Scientist: A lysine stands out at this site, a positive charge among nonpolar neighbors. It belongs to a Bet v I/Major latex protein domain-containing protein from Pentapetalae, the target of a 91-residue helical minibinder.

Target: MAYETKTQAKVSVGIQTLWKALSHDMRFIVPKAFSTHVRDIQLLEGDGGLHSILLFHLSDGASERYQKERIVEFDESSCSIGLEVTEGGKLDAGFSAYTTFFKLTAAAEAETVVDIRVVYQTDTGESLISTQKTTDPTLSFLNCLEAYLRNEV

Starting binder: SREERRERLRRRLERLERREDELLERLKVKKPLNLVTVEIVAQVMFEAGELQVPIDPDSDDADEKLDRFEERLDELEERIEREVEERLREQ

In silico complex, binder last:
Amino acid sequence: MAYETKTQAKVSVGIQTLWKALSHDMRFIVPKAFSTHVRDIQLLEGDGGLHSILLFHLSDGASERYQKERIVEFDESSCSIGLEVTEGGKLDAGFSAYTTFFKLTAAAEAETVVDIRVVYQTDTGESLISTQKTTDPTLSFLNCLEAYLRNEV
Amino acid sequence: SREERRERLRRRLERLERREDELLERLKVKKPLNLVTVEIVAQVMFEAGELQVPIDPDSDDADEKLDRFEERLDELEERIEREVEERLREQ
């Protein structure tokens, strides 16, 4: 059974800068903005757009892990991108499906509203998890990205 | 019974989630005022969110997974007290 959680964040970065960071430049910027958690992102298949597969090399201090994600939505006109975990990471933590969607809307010249939607499934018909918490890692990611982009040299 | 076990696990998860929420609220008592502190707070919040994983209440390892969740919360609390709260006070 599929579950969905949604939330919204305001990011103090203009929409074009934020969109490039979340889409076209993601594999270059994220390892810099999240160097303690994302060591590197490799493009395994595709050109970096729709249907591309990215390999995230993750580090959480004690061990190295990986997570493959496929871009399942990529829309320049609406600034929308969706990333589906296809191997490792969340799928090793008890999820049987895990997809994160971002949609950006300009709020001001240097302010973007980000709509976040996480769609997930578990291996069983029932599990214990807070639905509100499935977006918390994504909100924290956006906070780190915001800090990086505002502090760029 | 199976129903009693499910109810016990649910109550324990709820307690651990409340504890995590309280830890995260401690990070919000003061606004970070510089970008280094913003980044550190955001990274701690990301790690806290990564503690949330699905737990099958019918599995033999449900208690072990909740034990691990609690252990990670203990570690997170120590990190917040040691590395984050002092930075927020000094800004």
């Amino acid at each position: 059974m599929a579950y969905e959680t949604k939330t919204q964040a305001k990011v103090s970065v203009g929409i074009q800068t934020l969109w490039k960071a979340l889409s076209h430049d993601m594999r270059f910027i994220v390892p810099k903005a999240f160097s303690t958690h994302v060591r590197d992102i490799q493009l395994l298949e595709g050109d970096g757009g729709l249907h591309s597969i990215l390999l995230f090399h993750l580090s959480d201090g004690a061990s190295e892990r990986y997570q493959k994600e496929r871009i399942v939505e990529f829309d320049e006109s609406s600034c929308s991108i969706g990333l589906e975990v296809t191997e490792g990471g969340k799928l090793d933590a008890g999820f049987s499906a895990y997809t994160t969607f971002f949609k950006l809307t300009a709020a001001a010249e240097a302010e973007t509203v980000v709509d976040i939607r996480v769609v997930y499934q578990t291996d069983t018909g029932e599990s214990l998890i807070s639905t509100q918490k499935t977006t918390d890692p994504t909100l924290s990611f956006l906070n780190c990205l915001e800090a990086y982009l505002r502090n760029e040299v | 019974s199976r129903e009693e076990r499910r109810e016990r696990l649910r109550r324990r998860l709820e307690r651990l989630e409340r504890r995590e929420d309280e830890l995260l609220e401690r990070l919000k008592v003061k606004k970070p005022l510089n970008l280094v502190t913003v980044e550190i707070v955001a990274q701690v919040m990301f790690e806290a969110g990564e503690l949330q994983v699905p737990i099958d209440p019918d599995s033999d390892d449900a208690d072990e997974k909740l034990d691990r969740f609690e252990e990670r919360l203990d570690e997170l609390e120590e990190r917040i007290e040691r590395e984050v709260e002092e930075r927020l006070r000094e800004q």

Colleague: That is the target's Lys90. Every structure and binding effect we discuss is computed, not measured.

Scientist: The starting binder is our first reference. Its loop residue Pro54 rests against the target's Gly94, Phe95, Thr122 and Ile129. What does P54R do?

Colleague: Predicted affinity falls sharply, and the binder has no reliable placement. A long, charged side chain probably suits that snug contact poorly in this pose.

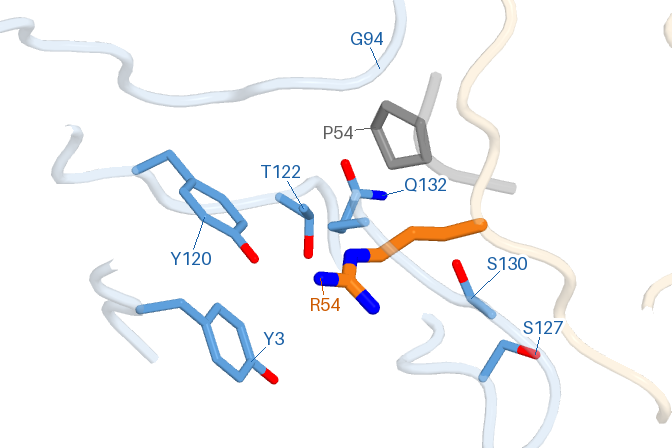
P54R near the target's Gly94 and Thr122, with the old side chain gray, the new one orange and target residues blue. In every panel, a dashed line is a polar contact in that particular model; a bond that most other predictions lack is treated as absent in the text.

Scientist: And Q43R? Gln43, on helix 2, hydrogen-bonds to the target's Thr36 and touches Cys144.

Colleague: Predicted affinity falls, leaving the pose uncertain. Glutamine's hydrogen bond may matter in this arrangement.

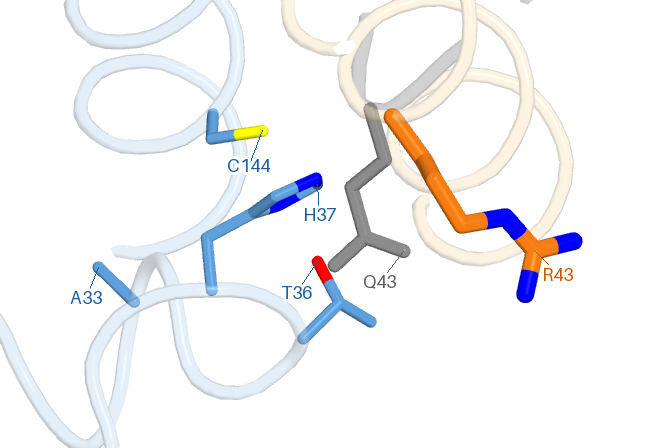
Q43R beside the target's Thr36, His37 and Cys144.

Scientist: Next come D21S, A42P and E50F. Asp21 pairs with the target's Lys133, Ala42 meets Asn143 and Cys144, and Glu50 pairs with Lys90.

Colleague: A steep fall in predicted affinity, with no dependable pose. Lost salt bridges or a proline disrupting helix 2 could each be responsible.

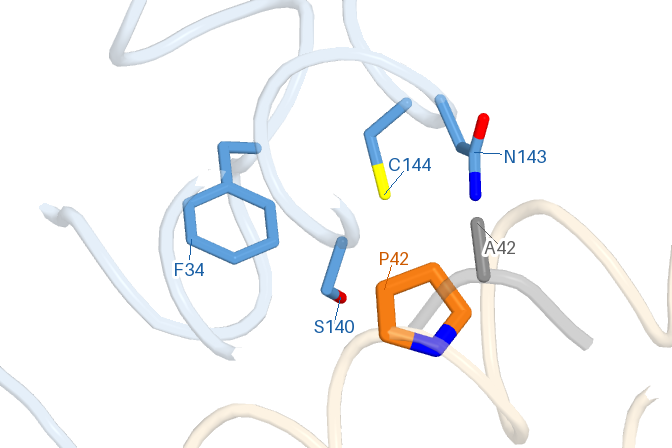
A42P near the target's Ser140, Asn143 and Cys144.

Scientist: What about G49E, L51M and P54R together? Gly49 grazes the target's Asp136 and Pro137, Leu51 has no lasting contact, and Pro54 sits as before.

Colleague: Predicted affinity rises greatly, and this becomes the reference. The pose shifts. Glu49 forms a salt bridge with the target's Lys90, hydrogen-bonds to Tyr98 and lies against Phe95, Thr134 and Pro137. Met51 skims Ser130, while Arg54 bonds to Asp123's backbone. Glutamate plausibly fills room that glycine leaves empty, though credit is shared. The arginine that hurts alone is accommodated here.

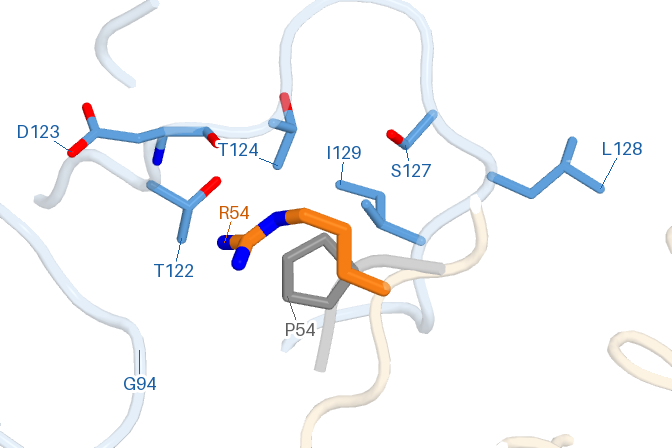
P54R near the target's Asp123, Ser127 and Ile129, with the old binder laid onto the new pose.

Scientist: Then F46S? Phe46, on helix 2, nestles among the target's Phe34, His37, Pro137 and Phe141.

Colleague: Predicted affinity falls a long way, and no clear pose emerges. Small, polar serine presumably cannot fill this largely aromatic patch.

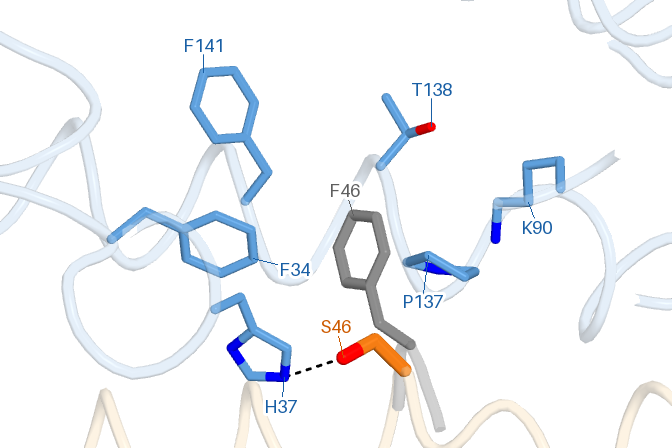
F46S among the target's Phe34, His37, Pro137 and Phe141.

Scientist: Consider R6A, R10S and Q52M. Both helix 1 arginines brush the target's Leu128, Arg6 also Glu126. Gln52 hydrogen-bonds to Gln132 and Ala93's backbone.

Colleague: The fall in predicted affinity is large, the placement unresolved. Methionine cannot replace those hydrogen bonds, but losing the arginines may matter too.

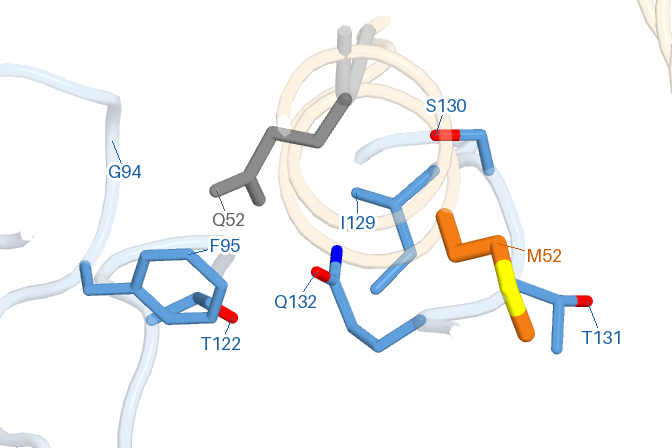
Q52M near the target's Gly94 and Gln132, with the variant laid onto the earlier pose.

Scientist: How about E49P, E50S and Q52S? Glu49 holds the target's Lys90 and Tyr98, Glu50 now pairs with Arg65, and Gln52 bonds to Ala93 and Gln132.

Colleague: Again predicted affinity falls sharply, without a trustworthy pose. Removing the acids and putting proline in the helix are both plausible causes.

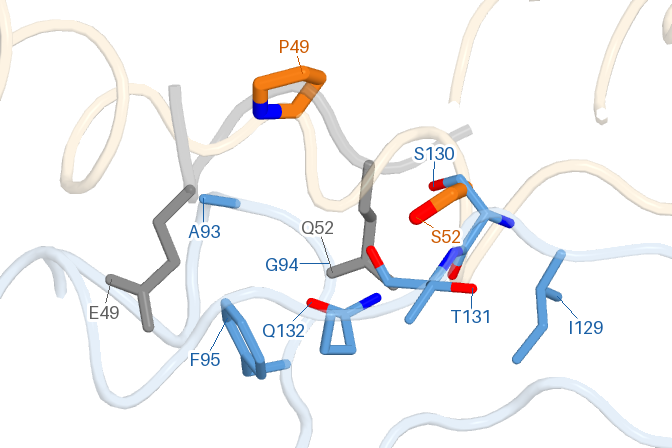
E49P and Q52S near the target's Ala93, Phe95 and Gln132, overlaid on the earlier pose.

Scientist: Take Q43M, Q52S and V53L. Gln43 bonds to the backbone of the target's Thr36, Gln52 to Ala93 and Gln132, and Val53's backbone to Ser130.

Colleague: Predicted affinity falls heavily. Met43 still touches Thr36, Ser52 bonds to Lys133, and Leu53 meets Phe95 and Ile129. These apparently cannot repay the lost hydrogen bonds, and the binder's Leu13 and Glu39 lose contacts too.

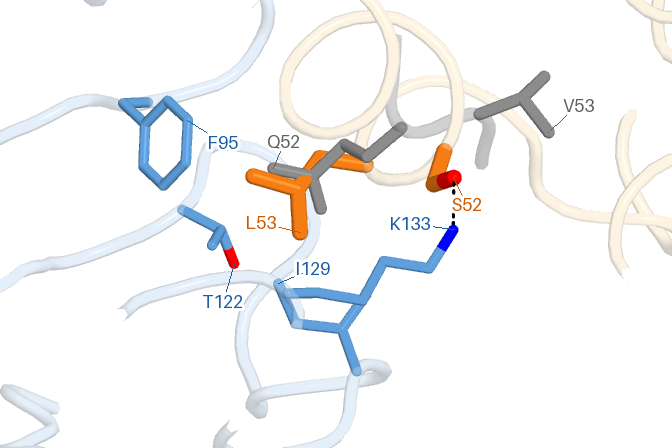
V53L and Q52S near the target's Phe95, Ile129 and Lys133, with the old binder laid onto the new pose.

Scientist: And E49A alone, replacing the partner of the target's Lys90 and Tyr98?

Colleague: Predicted affinity falls. Alanine only grazes Ile129, Lys133 and Pro137. With this substitution isolated, glutamate's charge and reach appear to contribute.

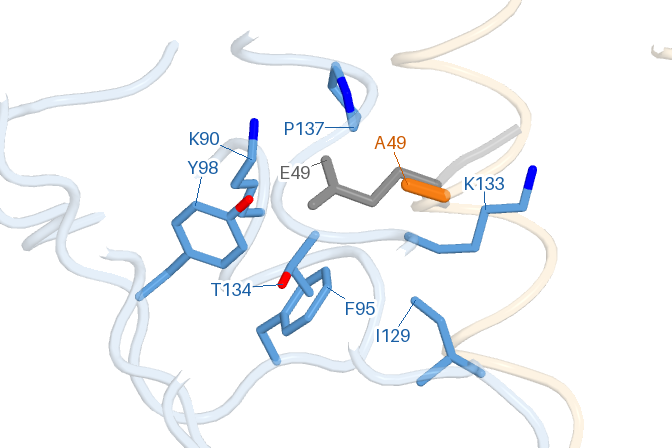
E49A near the target's Lys90, Phe95 and Tyr98.

Scientist: Now M45N, E50S and F69Y. Met45 lies against the target's Asp136, Pro137 and Ser140, Glu50 pairs with Arg65, and Phe69, on helix 3, has no regular target contact.

Colleague: Predicted affinity falls steeply, and the pose is undetermined. The lost salt bridge is one suspect, though nothing separates the substitutions.

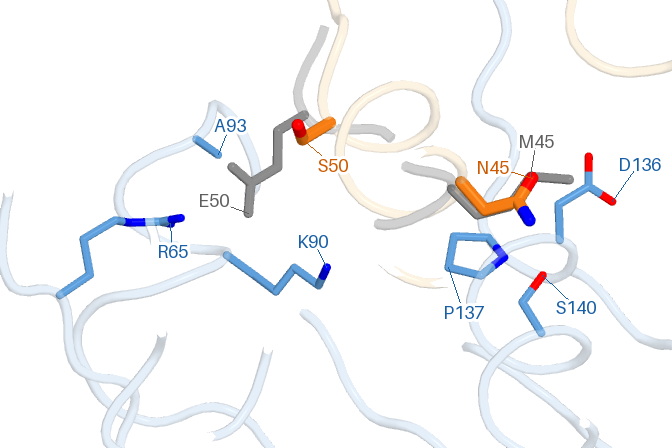
M45N and E50S near the target's Arg65, Asp136 and Ser140, overlaid on the earlier pose.

Scientist: What of M45H, at that same contact with the target's Asp136, Pro137 and Ser140?

Colleague: Here predicted affinity rises, giving a new reference. His45 stays against Asp136 and Ser140 and hydrogen-bonds to the serine. A ring offering both surface and polar atoms seems to suit this spot.

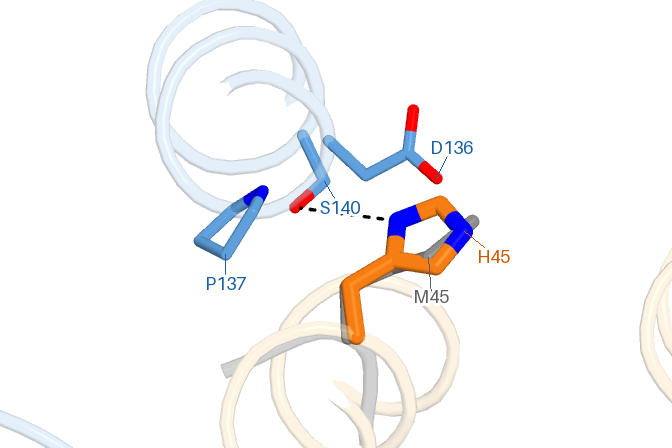
M45H beside the target's Asp136, Pro137 and Ser140.

Scientist: Next are R2E, R6E and E49D. Arg2 brushes the target's Glu126, Arg6 forms a salt bridge with it, and Glu49 holds Lys90 and Tyr98.

Colleague: Predicted affinity falls drastically, with no settled placement. The new glutamates may repel Glu126, and aspartate may be too short for Glu49's role.

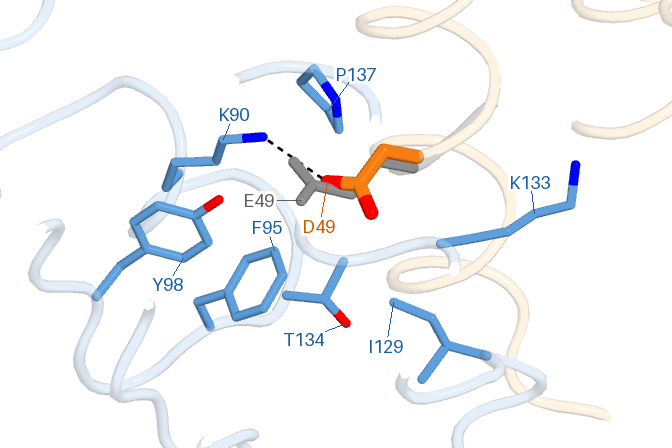
E49D near the target's Lys90, Phe95 and Tyr98.

Scientist: And K31S, Q43R and Q52N? In this reference, neither the loop's Lys31 nor Gln43 keeps a target contact, while Gln52 leans on the target's Ile129.

Colleague: Predicted affinity rises, and all these carry forward into the reference. Ser31 stays clear, Arg43 skims Thr36, and Asn52 skims Ile129. The binder's Glu17 gains a bond to Ser130's backbone, but other contacts disappear, so the cause is unclear. Arginine may be tolerated now because Gln43 has no hydrogen bond to lose.

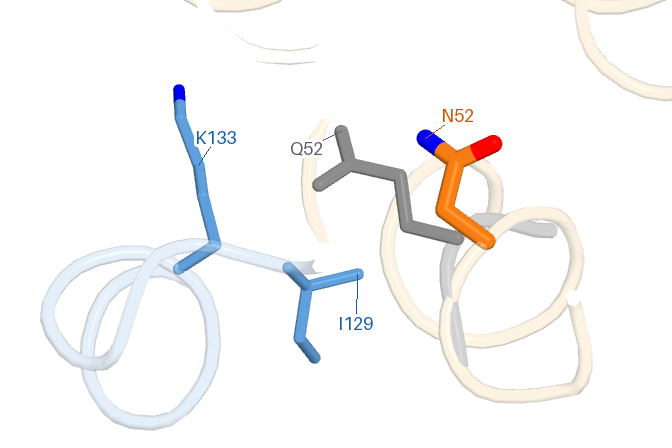
Q52N near the target's Ile129 and Lys133.

Scientist: What happens with V41Y? Val41, on helix 2, only just reaches the target's Ser140.

Colleague: There is a large fall in predicted affinity. Tyr41 is equally peripheral, but the binder's Glu17 loses its backbone bond to Ser130 and His45 leaves Pro137. The bulky ring may disturb the fit indirectly.

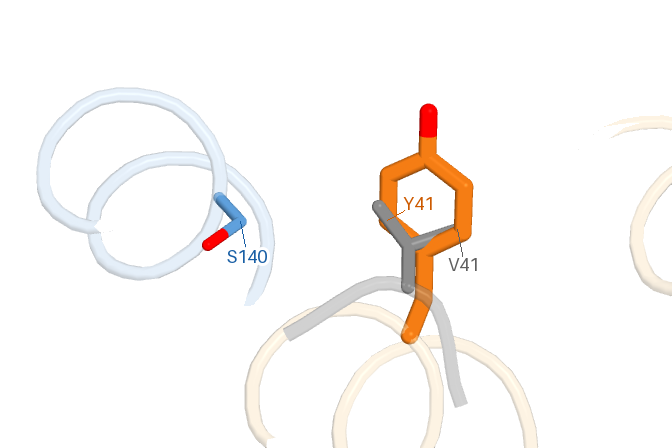
V41Y beside the target's Ser140.

Scientist: Then E14R, R18E and K30Y? Glu14 grazes the target's Ser130, and the others have no lasting partners there.

Colleague: Predicted affinity falls sharply. None of the new residues engages the target, yet the pose shifts and helix 1 loses contacts with Glu126, Leu128 and Ser130. The effect is probably indirect.

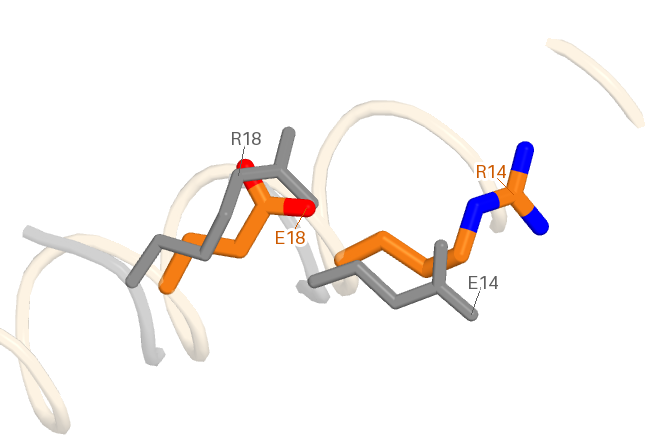
E14R and R18E, with the old binder laid onto the new pose and no target residue close enough to draw.

Scientist: Suppose E14R comes with D61S and R79Q. Only Glu14 brushes the target, at Ser130.

Colleague: Predicted affinity is essentially unchanged, and the reference stays. None of the replacements makes steady contact. This suggests E14R alone does not explain the previous step.

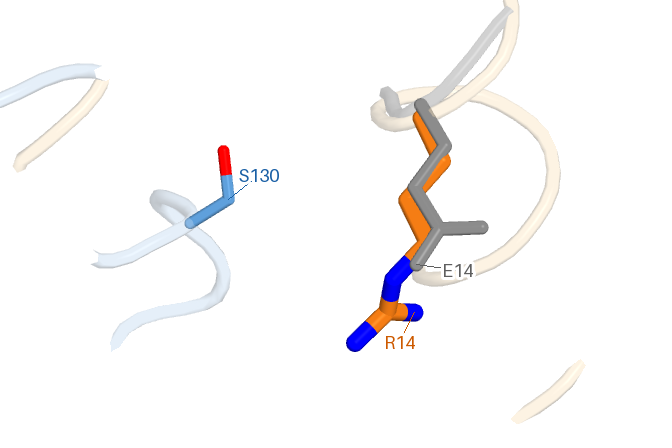
E14R near the target's Ser130.

Scientist: And E50T? Glu50 pairs with the target's Arg65 and touches Ala93, but also lies near the like-charged Asp60.

Colleague: Predicted affinity falls markedly, by a large margin. Threonine retains only a faint touch on Ala93. The salt bridge apparently outweighs any repulsion from Asp60.

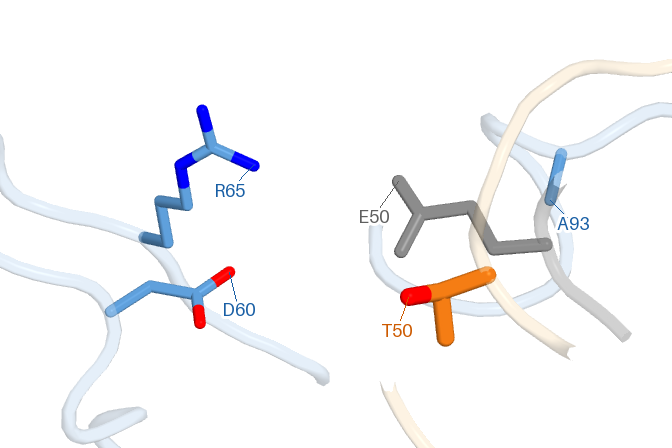
E50T near the target's Asp60, Arg65 and Ala93.

Scientist: What about L9R, P32A and R79Q? Leu9 skims the target's Leu128, while Pro32 and Arg79 lack regular target contacts.

Colleague: Predicted affinity falls. The replacements stay clear of the target, but the pose shifts and helix 1 loses contacts with Glu126, Leu128 and Ser130. Changes to that helix or the following loop may alter how it is presented.

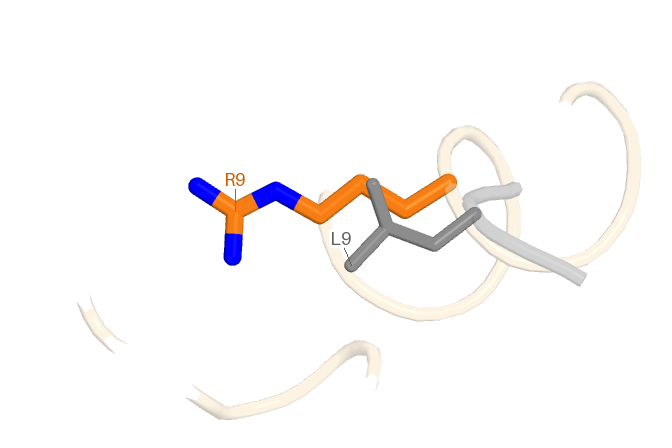
L9R, with the old binder laid onto the new pose and no target residue close enough to draw.

Scientist: Which design is best overall?

Colleague: The reference carrying K31S, Q43R, M45H, G49E, L51M, Q52N and P54R. Its predicted affinity is far above the start's, and its modelled interface is confident.

Final binder: SREERRERLRRRLERLERREDELLERLKVKSPLNLVTVEIVARVHFEAEEMNVRIDPDSDDADEKLDRFEERLDELEERIEREVEERLREQ

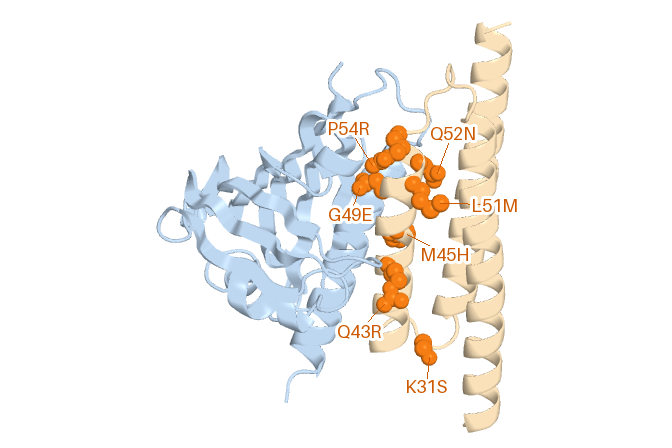
The final complex, with the target pale blue, the binder pale orange and substituted side chains as orange spheres.

Scientist: So what does this target want from a binder?

Colleague: The predictions favor an interface centered on helix 2. Position 46 needs a large hydrophobic side chain, here phenylalanine, against the target's Phe34, His37 and Pro137. Glutamates at 49 and 50 reach the target's Lys90 and Arg65, and histidine at 45 suits its Asp136 and Ser140. The binder's Val53 covers the target's Phe95 and Ile129. Helix 1 adds Arg6 opposite the target's Glu126, Leu13 against Leu128, and acids facing Lys133.

The predictions disfavor shrinking position 46, removing either glutamate or putting tyrosine at 41. Prolines in helix 2 and acids facing the target's Glu126 also look risky, though they appear only in combinations. Arginine at 43 or 54 depends on context, so each needs judging in the pose at hand.